A binding site made mostly of helices poses an awkward chemical problem when greasy side chains sit among acidic and polar ones. A binder has to cover the nonpolar surface while compensating any polar group that it cuts off from water. Here the target is an HPt domain-containing protein from Algimonas, and the binder is a nanobody, with binding loops CDR1, CDR2 and CDR3. All structures and binding effects below are computed, and none has been measured.

Target sequence: MSERQIDFDHLNKYVGGDVALTREIFGLFVHQTEMWGRGLDPASDDDVWESVTHSLKGSAKAVGAVNLATLCEAAEALVGDKRRMGARDVAVQNIEFAIEQIRTEIQRWEHAQSLKDLRGE

Starting nanobody: QVQLQESGGGLVQAGGSLRLSCAGSGRTDSILLNAWFRQAPGKEREFVSSIIVDDGSTVYRDSVKGRFTIARDNAANAVYLQMNSLKPEDTAVYYCAALLSDDFRFYWGQGTQVTVSS

This is the structural model for those sequences.
Amino acid sequence: MSERQIDFDHLNKYVGGDVALTREIFGLFVHQTEMWGRGLDPASDDDVWESVTHSLKGSAKAVGAVNLATLCEAAEALVGDKRRMGARDVAVQNIEFAIEQIRTEIQRWEHAQSLKDLRGE
Amino acid sequence: QVQLQESGGGLVQAGGSLRLSCAGSGRTDSILLNAWFRQAPGKEREFVSSIIVDDGSTVYRDSVKGRFTIARDNAANAVYLQMNSLKPEDTAVYYCAALLSDDFRFYWGQGTQVTVSS
Repeated sequence: MSERQIDFDHLNKYVGGDVALTREIFGLFVHQTEMWGRGLDPASDDDVWESVTHSLKGSAKAVGAVNLATLCEAAEALVGDKRRMGARDVAVQNIEFAIEQIRTEIQRWEHAQSLKDLRGE
Repeated sequence: QVQLQESGGGLVQAGGSLRLSCAGSGRTDSILLNAWFRQAPGKEREFVSSIIVDDGSTVYRDSVKGRFTIARDNAANAVYLQMNSLKPEDTAVYYCAALLSDDFRFYWGQGTQVTVSS
């Protein structure tokens, strides 16, 4: 079984099922992950790496993306003595894949809303 | 973190107007979106309006479109909700909210009571 990446029950706690606000939140999520994702570089200084992974973790938590949030938290710790060779490269690949899955889920949600709009629902 | 303080609530007759204000302090440079929510007695909190800080685009709940206007004063870090043609069903505690870029979480004010009498 495939699992949803977005926890809609969590999201609805503050959007209340409002489609227009949800669409705005998803648009901000896509924009934020695009901007911070460009800074997700294994060669970054520890402070930059921590800042980027921390921001991505926040974006994940806002939409209830537990898998992405977990990946970002683990990546955030890859600094100082815990900065092992290759570990950041793996973290980037996993984070980028998780973000892509969430973006695909947002696109599916948007398509479903468009169908509801055409049917007057 | 950010602190939000609403003001401007009160008692008004149906058809009247009120202007709500929300003053922000703290990490206000990180705000992506401001919003107003409301909660009537015995009901769940519901979205009213939002404004994106970066481009000023706005969203309104259908039942308030054309009656309510959200605005933001970037220099003052203040958000307003102009409420015209008020109806008894607009009676609620109104909450200001901000979504921050740092952690992508909503922060909430304490709320201000709006009461619309028939």

Residues are numbered sequentially along each chain, not by an antibody scheme. Every substitution is in the nanobody, and each mutant is built from and compared with the running best. At first that is the starting design, which the model cannot place on the target with confidence.

## Mutant 1: Asp102

Asp102→Ser, in CDR3, is computed to be unfavorable and is dropped. It removes a negative charge, but neither version has a reliable binding geometry, so there are no contacts to explain the result.

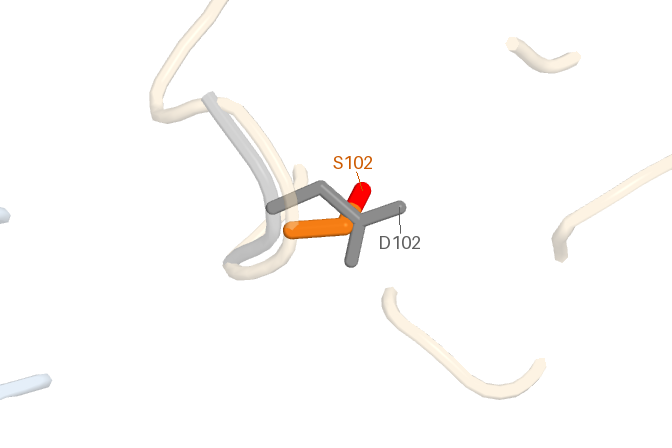
Asp102→Ser, with the old binder laid onto the new pose, the old side chain gray and the new one orange; target residues, blue in close-ups, are too distant to appear here. Throughout, dashed lines are the polar contacts of just the one model drawn; the text counts only contacts that most of the models share.

## Mutant 2: Ser57

With Ser57→Arg in CDR2, predicted affinity rises, and this becomes the running best. Where the placement was uncertain before, Arg57 now forms a salt bridge with target Glu24. The long, positively charged side chain probably provides an anchor that serine cannot.

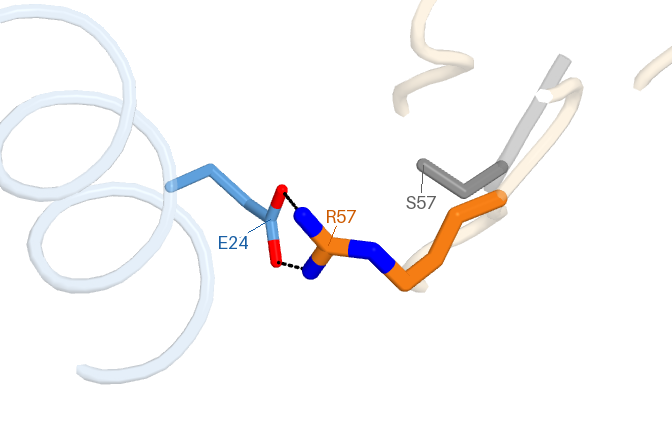
Ser57→Arg beside target Glu24.

## Mutant 3: Ile52, Asp55 and Phe104

Combining Ile52→Asn and Asp55→Thr in CDR2 with Phe104→Met in CDR3 is favored by the calculation, and all three carry forward. Ile52 lay against target Leu28, whereas Asn52 hydrogen bonds to target Glu24, giving that carboxylate another polar partner. Position 55 has no stable contact in either form. Met104 covers the same target patch as the phenylalanine did: Leu28, Phe29, Gln32, Ser59 and Ala62. The new hydrogen bond is a plausible explanation, but the three effects cannot be separated.

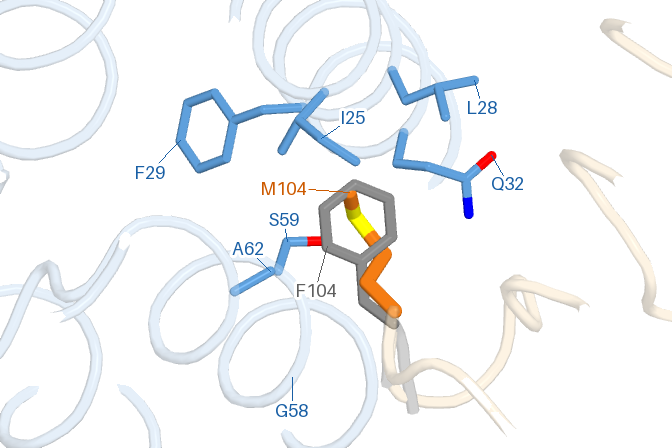
Phe104→Met among target residues including Leu28, Phe29, Gln32, Ser59 and Ala62.

## Mutant 4: Leu33

Leu33→Ala, in CDR1, makes the nanobody far less likely to bind, by the model. Leu33 rests against target Glu24 and Leu28, and with alanine there the complex can no longer be placed reliably. A methyl group is presumably too short to fill that space, and leucine stays.

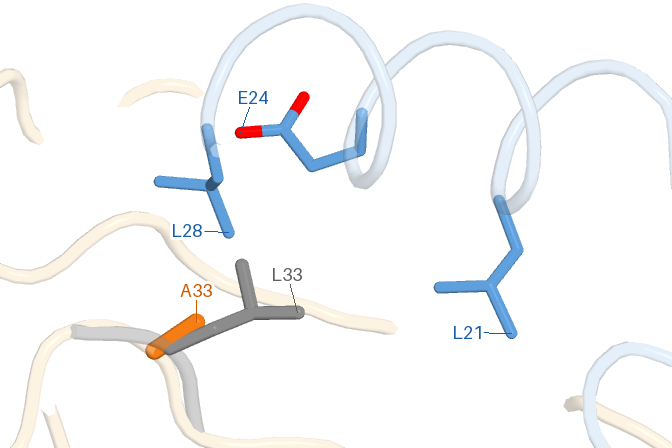
Leu33→Ala laid onto the earlier design's pose, near target Leu21, Glu24 and Leu28.

## Mutant 5: Arg57, Leu99 and Ser101

Arg57→Tyr in CDR2, together with Leu99→Trp and Ser101→Asn in CDR3, leaves predicted binding much weaker, and the set is discarded. Beforehand, Arg57 pairs with target Glu24, Leu99 grazes target Ile25 and Leu28, and Ser101 has a backbone hydrogen bond with target Gln32. Afterward, no dependable pose emerges. Lost charge or added bulk could be responsible.

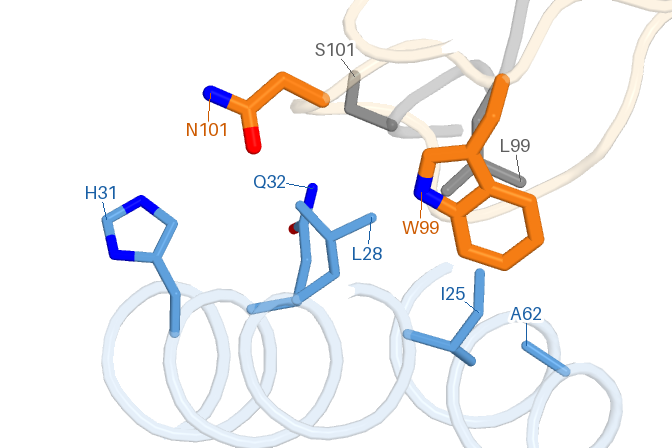
Leu99→Trp and Ser101→Asn with target Ile25, Leu28, His31, Gln32 and Ala62.

## Mutant 6: Leu33 again

Leu33→Val is strongly disfavored by the calculation and is not kept. Leucine's contacts with target Glu24 and Leu28 again give way to an uncertain placement. Valine is hydrophobic too, but it is shorter and branches nearer the backbone, which suggests that reach and shape matter here.

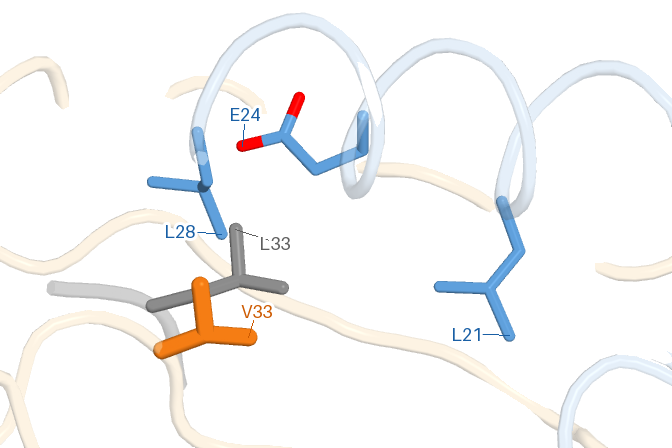
Leu33→Val near target Leu21, Glu24 and Leu28.

## Mutant 7: Val59

Val59→Thr, in CDR2, is computed to be favorable and joins the running best. Valine sat against target Ala20, while threonine only brushes target Ala20 and Glu24. A hydroxyl may suit the neighborhood of the acid, but such light contacts do not clearly explain the gain.

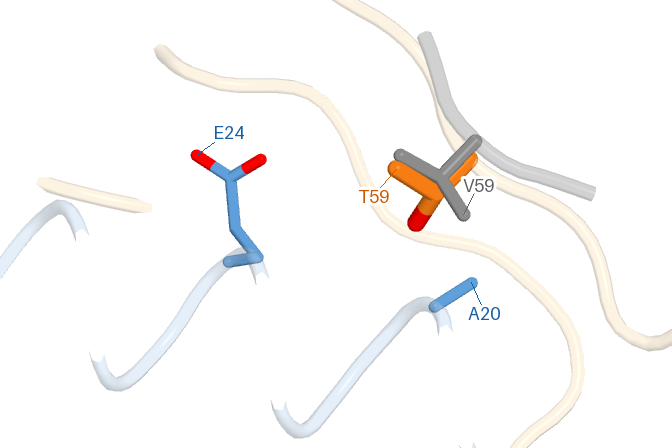
Val59→Thr beside target Ala20 and Glu24.

## Mutant 8: Leu32

With Leu32→Trp in CDR1, predicted affinity falls sharply, so leucine is retained. Leu32 contacts target Leu28 and Gln32, whereas tryptophan lies against target Glu24 and Leu28. The nanobody's neighboring Leu33 also loses its contact with target Leu28. The large ring seems to disturb packing that was already useful.

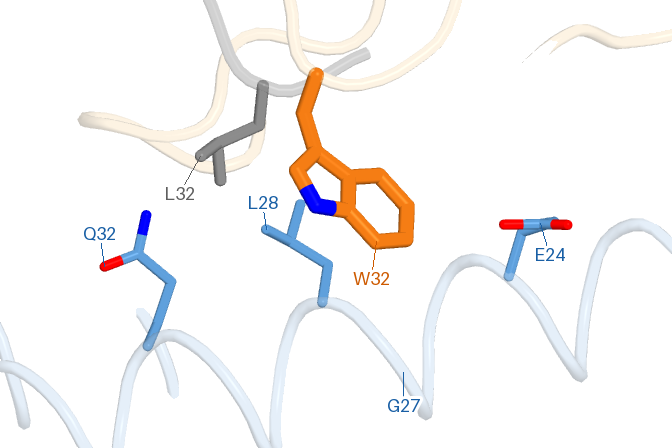
Leu32→Trp with target Glu24, Gly27, Leu28 and Gln32.

## Mutant 9: Ser50 and Thr59

Ser50→Thr and Thr59→Val, both in CDR2, give weaker predicted binding, and neither is adopted. Position 50 shifts its faint contact from target Glu24 to Leu21, and Val59 settles back against target Ala20. Farther away, the nanobody's Ser101 loses its backbone hydrogen bond with target Gln32, and its Met104 loses contact with target Phe29. Undoing mutant 7 may account for part of the decline.

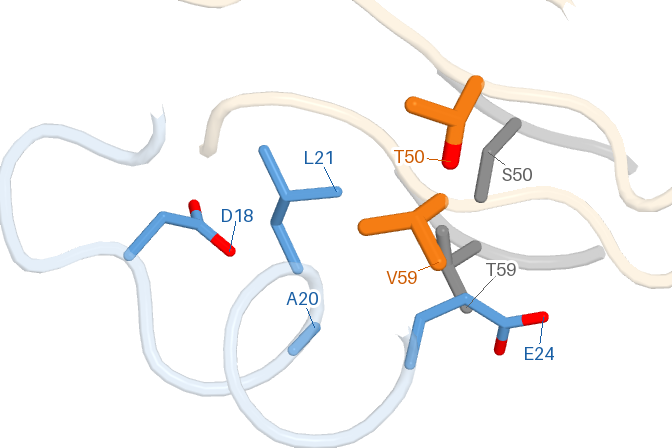
Thr59→Val and Ser50→Thr near target Asp18, Ala20, Leu21 and Glu24.

## Mutant 10: Arg57

Arg57→Trp is computed to be highly unfavorable, and arginine stays. The salt bridge with target Glu24 is reduced to a glancing touch. Since both small serine and bulky tryptophan fare worse than arginine, positive charge looks more important here than size alone.

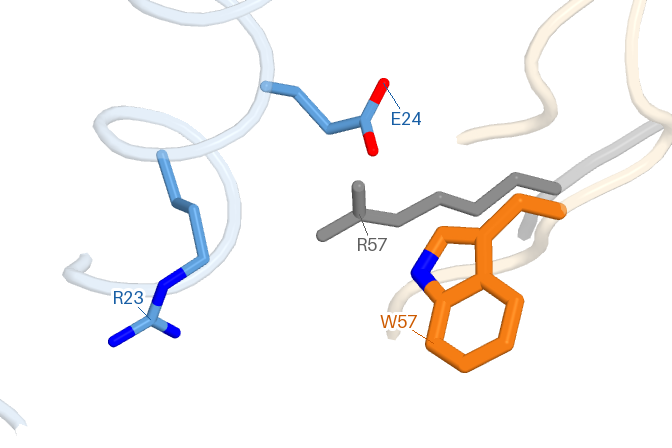
Arg57→Trp beside target Arg23 and Glu24.

## Mutant 11: Asn52, Thr55 and Met104

The mutant carrying Asn52→Val, Thr55→Asp and Met104→Phe is far less likely to bind, by the model, and is set aside. Valine cannot make asparagine's hydrogen bond to target Glu24 and merely skims it, while the nanobody's Leu33 stops packing against that same residue. Position 55 still lacks a steady partner, and Phe104 touches the same residues as methionine. This points toward Asn52, as mutant 3 does, again without isolating it.

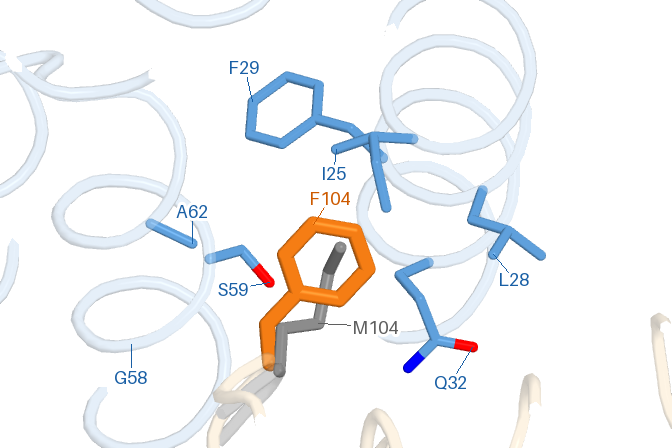
Met104→Phe among target residues including Leu28, Phe29, Gln32, Ser59 and Ala62.

## Mutant 12: Thr59 and Leu99

With Thr59→Leu in CDR2 and Leu99→Met in CDR3, predicted binding is stronger, and both enter the running best. Leu59 packs against target Ala20, Leu21 and Glu24, where threonine made only light contact. Met99 rests on target Ile25, where leucine just grazed Ile25 and Leu28. Elsewhere, the nanobody's Ser101 gains a hydrogen bond to target Gln32, while its Phe106 leaves target Ile25. The longer side chains probably close gaps, though their separate contributions are unknown.

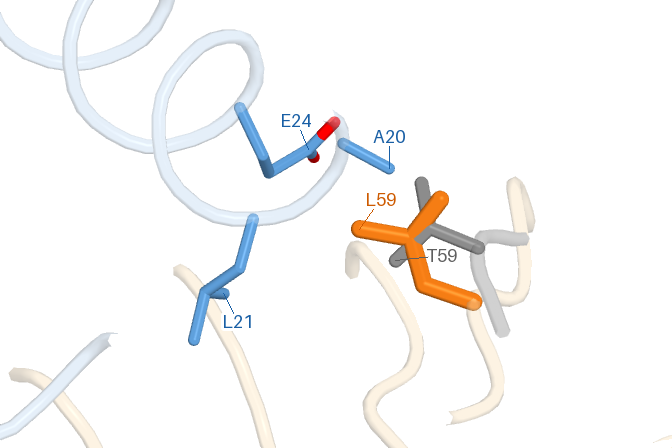
Thr59→Leu with target Ala20, Leu21 and Glu24.

## Mutant 13: Leu32, Asn52 and Ser101

Leu32→Ile, Asn52→Gly and Ser101→Thr, one in each loop, are together strongly disfavored by the calculation and are dropped. Ile32 still meets target Leu28 and Gln32, but glycine gives up the hydrogen bond to target Glu24. Thr101 keeps a hydrogen bond to target Gln32 but lacks serine's backbone bonds with target Gln32 and Trp36. The backbone bond between nanobody Asp102 and target Ser55 also disappears. The thinner polar network is a likely cause.

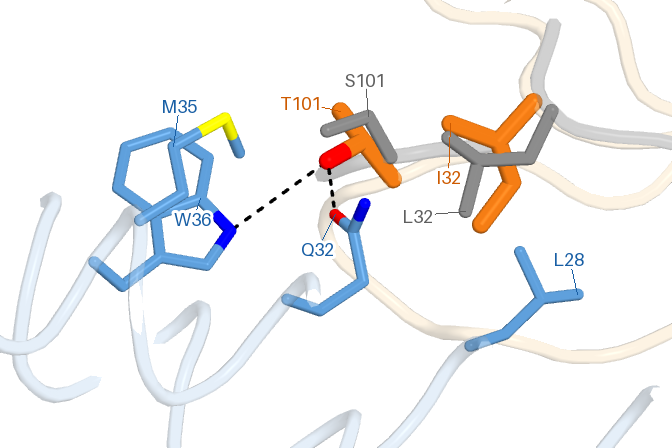
Ser101→Thr and Leu32→Ile near target Leu28, Gln32, Met35 and Trp36.

## Mutant 14: Leu33, Arg57 and Ser101

After Leu33→Lys, Arg57→His and Ser101→Val, predicted affinity falls steeply, leaving the running best unchanged. The original residues pack against target Glu24 and Leu28, pair with Glu24, and hydrogen bond with Gln32 and Trp36, respectively. The mutant has no trustworthy placement, so the cause cannot be narrowed down. Offering a lysine near the target's acid evidently does not rescue this combination.

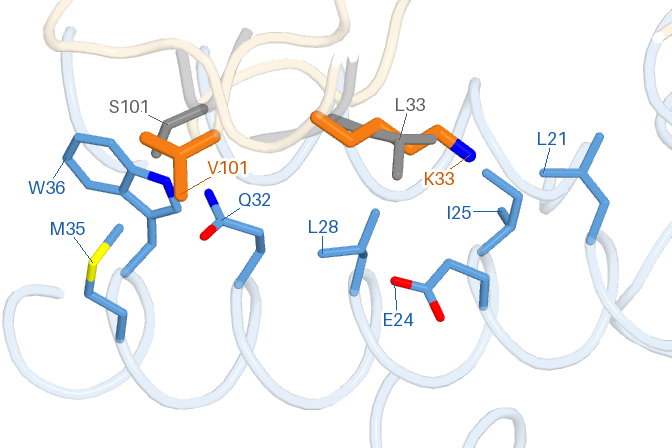
Leu33→Lys and Ser101→Val laid onto the earlier design's pose, with target residues including Glu24, Leu28, Gln32 and Trp36.

## Mutant 15: Leu32 again

Leu32→Ala makes predicted binding much weaker and is not retained. Leucine's packing against target Leu28 and Gln32 shrinks to a faint contact with Leu28. The nanobody's Ser101 also loses a hydrogen bond to target Gln32 and its backbone bond with target Trp36. Taken with the tryptophan result, this suggests that a medium-sized side chain fits best.

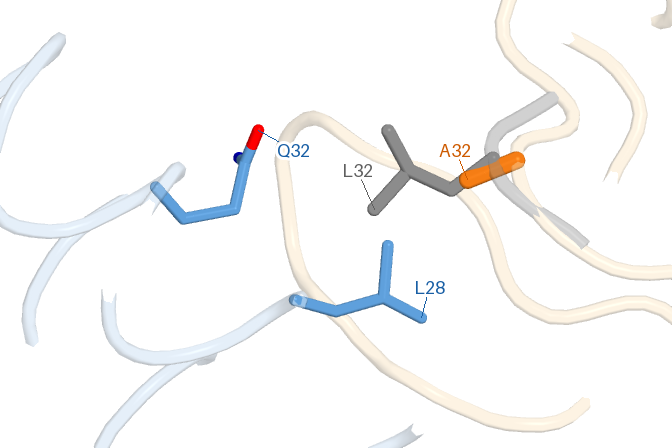
Leu32→Ala beside target Leu28 and Gln32.

## Mutant 16: Phe106

Phe106→His, in CDR3, is computed to be very unfavorable, so phenylalanine remains. Both rings lie against target Tyr14, but with histidine the nanobody's Ser101 loses the same bonds to target Gln32 and Trp36 as in mutant 15. The larger, less polar phenyl ring may help hold CDR3 in position.

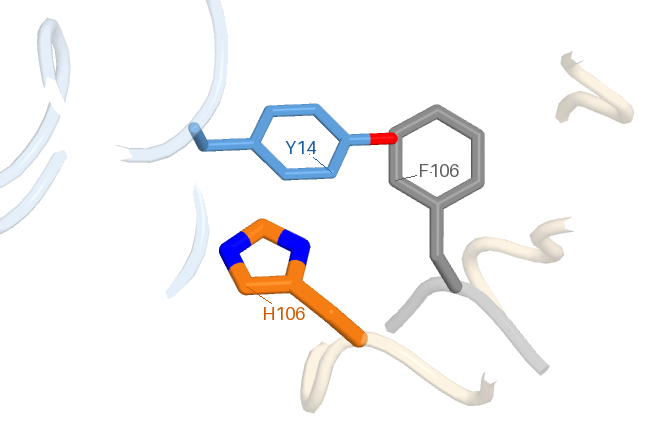
Phe106→His beside target Tyr14.

## The final design and its interface

The overall best is mutant 12, which has a confidently modelled interface and far stronger predicted binding than the start. Relative to the starting nanobody, it carries Ile52→Asn, Asp55→Thr, Ser57→Arg, Val59→Leu, Leu99→Met and Phe104→Met.

Final nanobody: QVQLQESGGGLVQAGGSLRLSCAGSGRTDSILLNAWFRQAPGKEREFVSSINVDTGRTLYRDSVKGRFTIARDNAANAVYLQMNSLKPEDTAVYYCAAMLSDDMRFYWGQGTQVTVSS

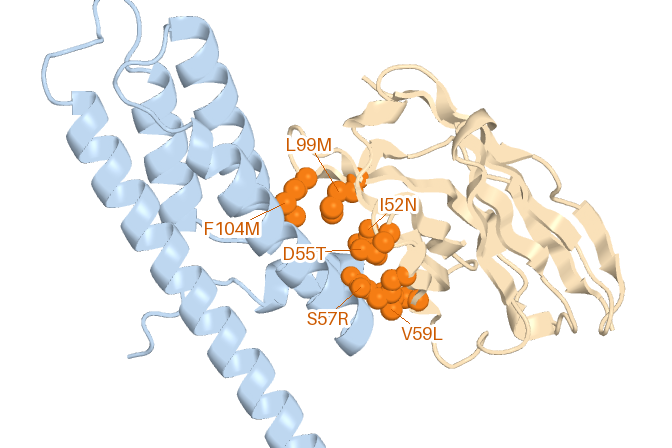
The final complex, with the target pale blue, the binder pale orange and the side chains that differ from the start as orange spheres.

The predictions favor a binder that gives target Glu24 polar partners and fits nonpolar side chains around target Leu28. Single substitutions support a positively charged arginine at nanobody position 57, leucines at 32 and 33, and a phenylalanine at 106 against target Tyr14.

Evidence from combined substitutions is less direct, but favors hydrogen bonding from nanobody Asn52 and Ser101, and hydrophobic reach from Leu59 and Met99 toward target Ala20, Leu21 and Ile25. Nanobody Met104 covers the patch around target Phe29, and Asp102 makes a backbone hydrogen bond with target Ser55. The framework's Phe47, never varied, rests against target Asp18 and Leu21.

The predictions argue against giving up the charge at nanobody position 57, shortening either CDR1 leucine, putting tryptophan at 32 or using histidine at 106. They also favor keeping the hydrogen bonds around Ser101 intact, and those can be lost through substitutions elsewhere in the nanobody.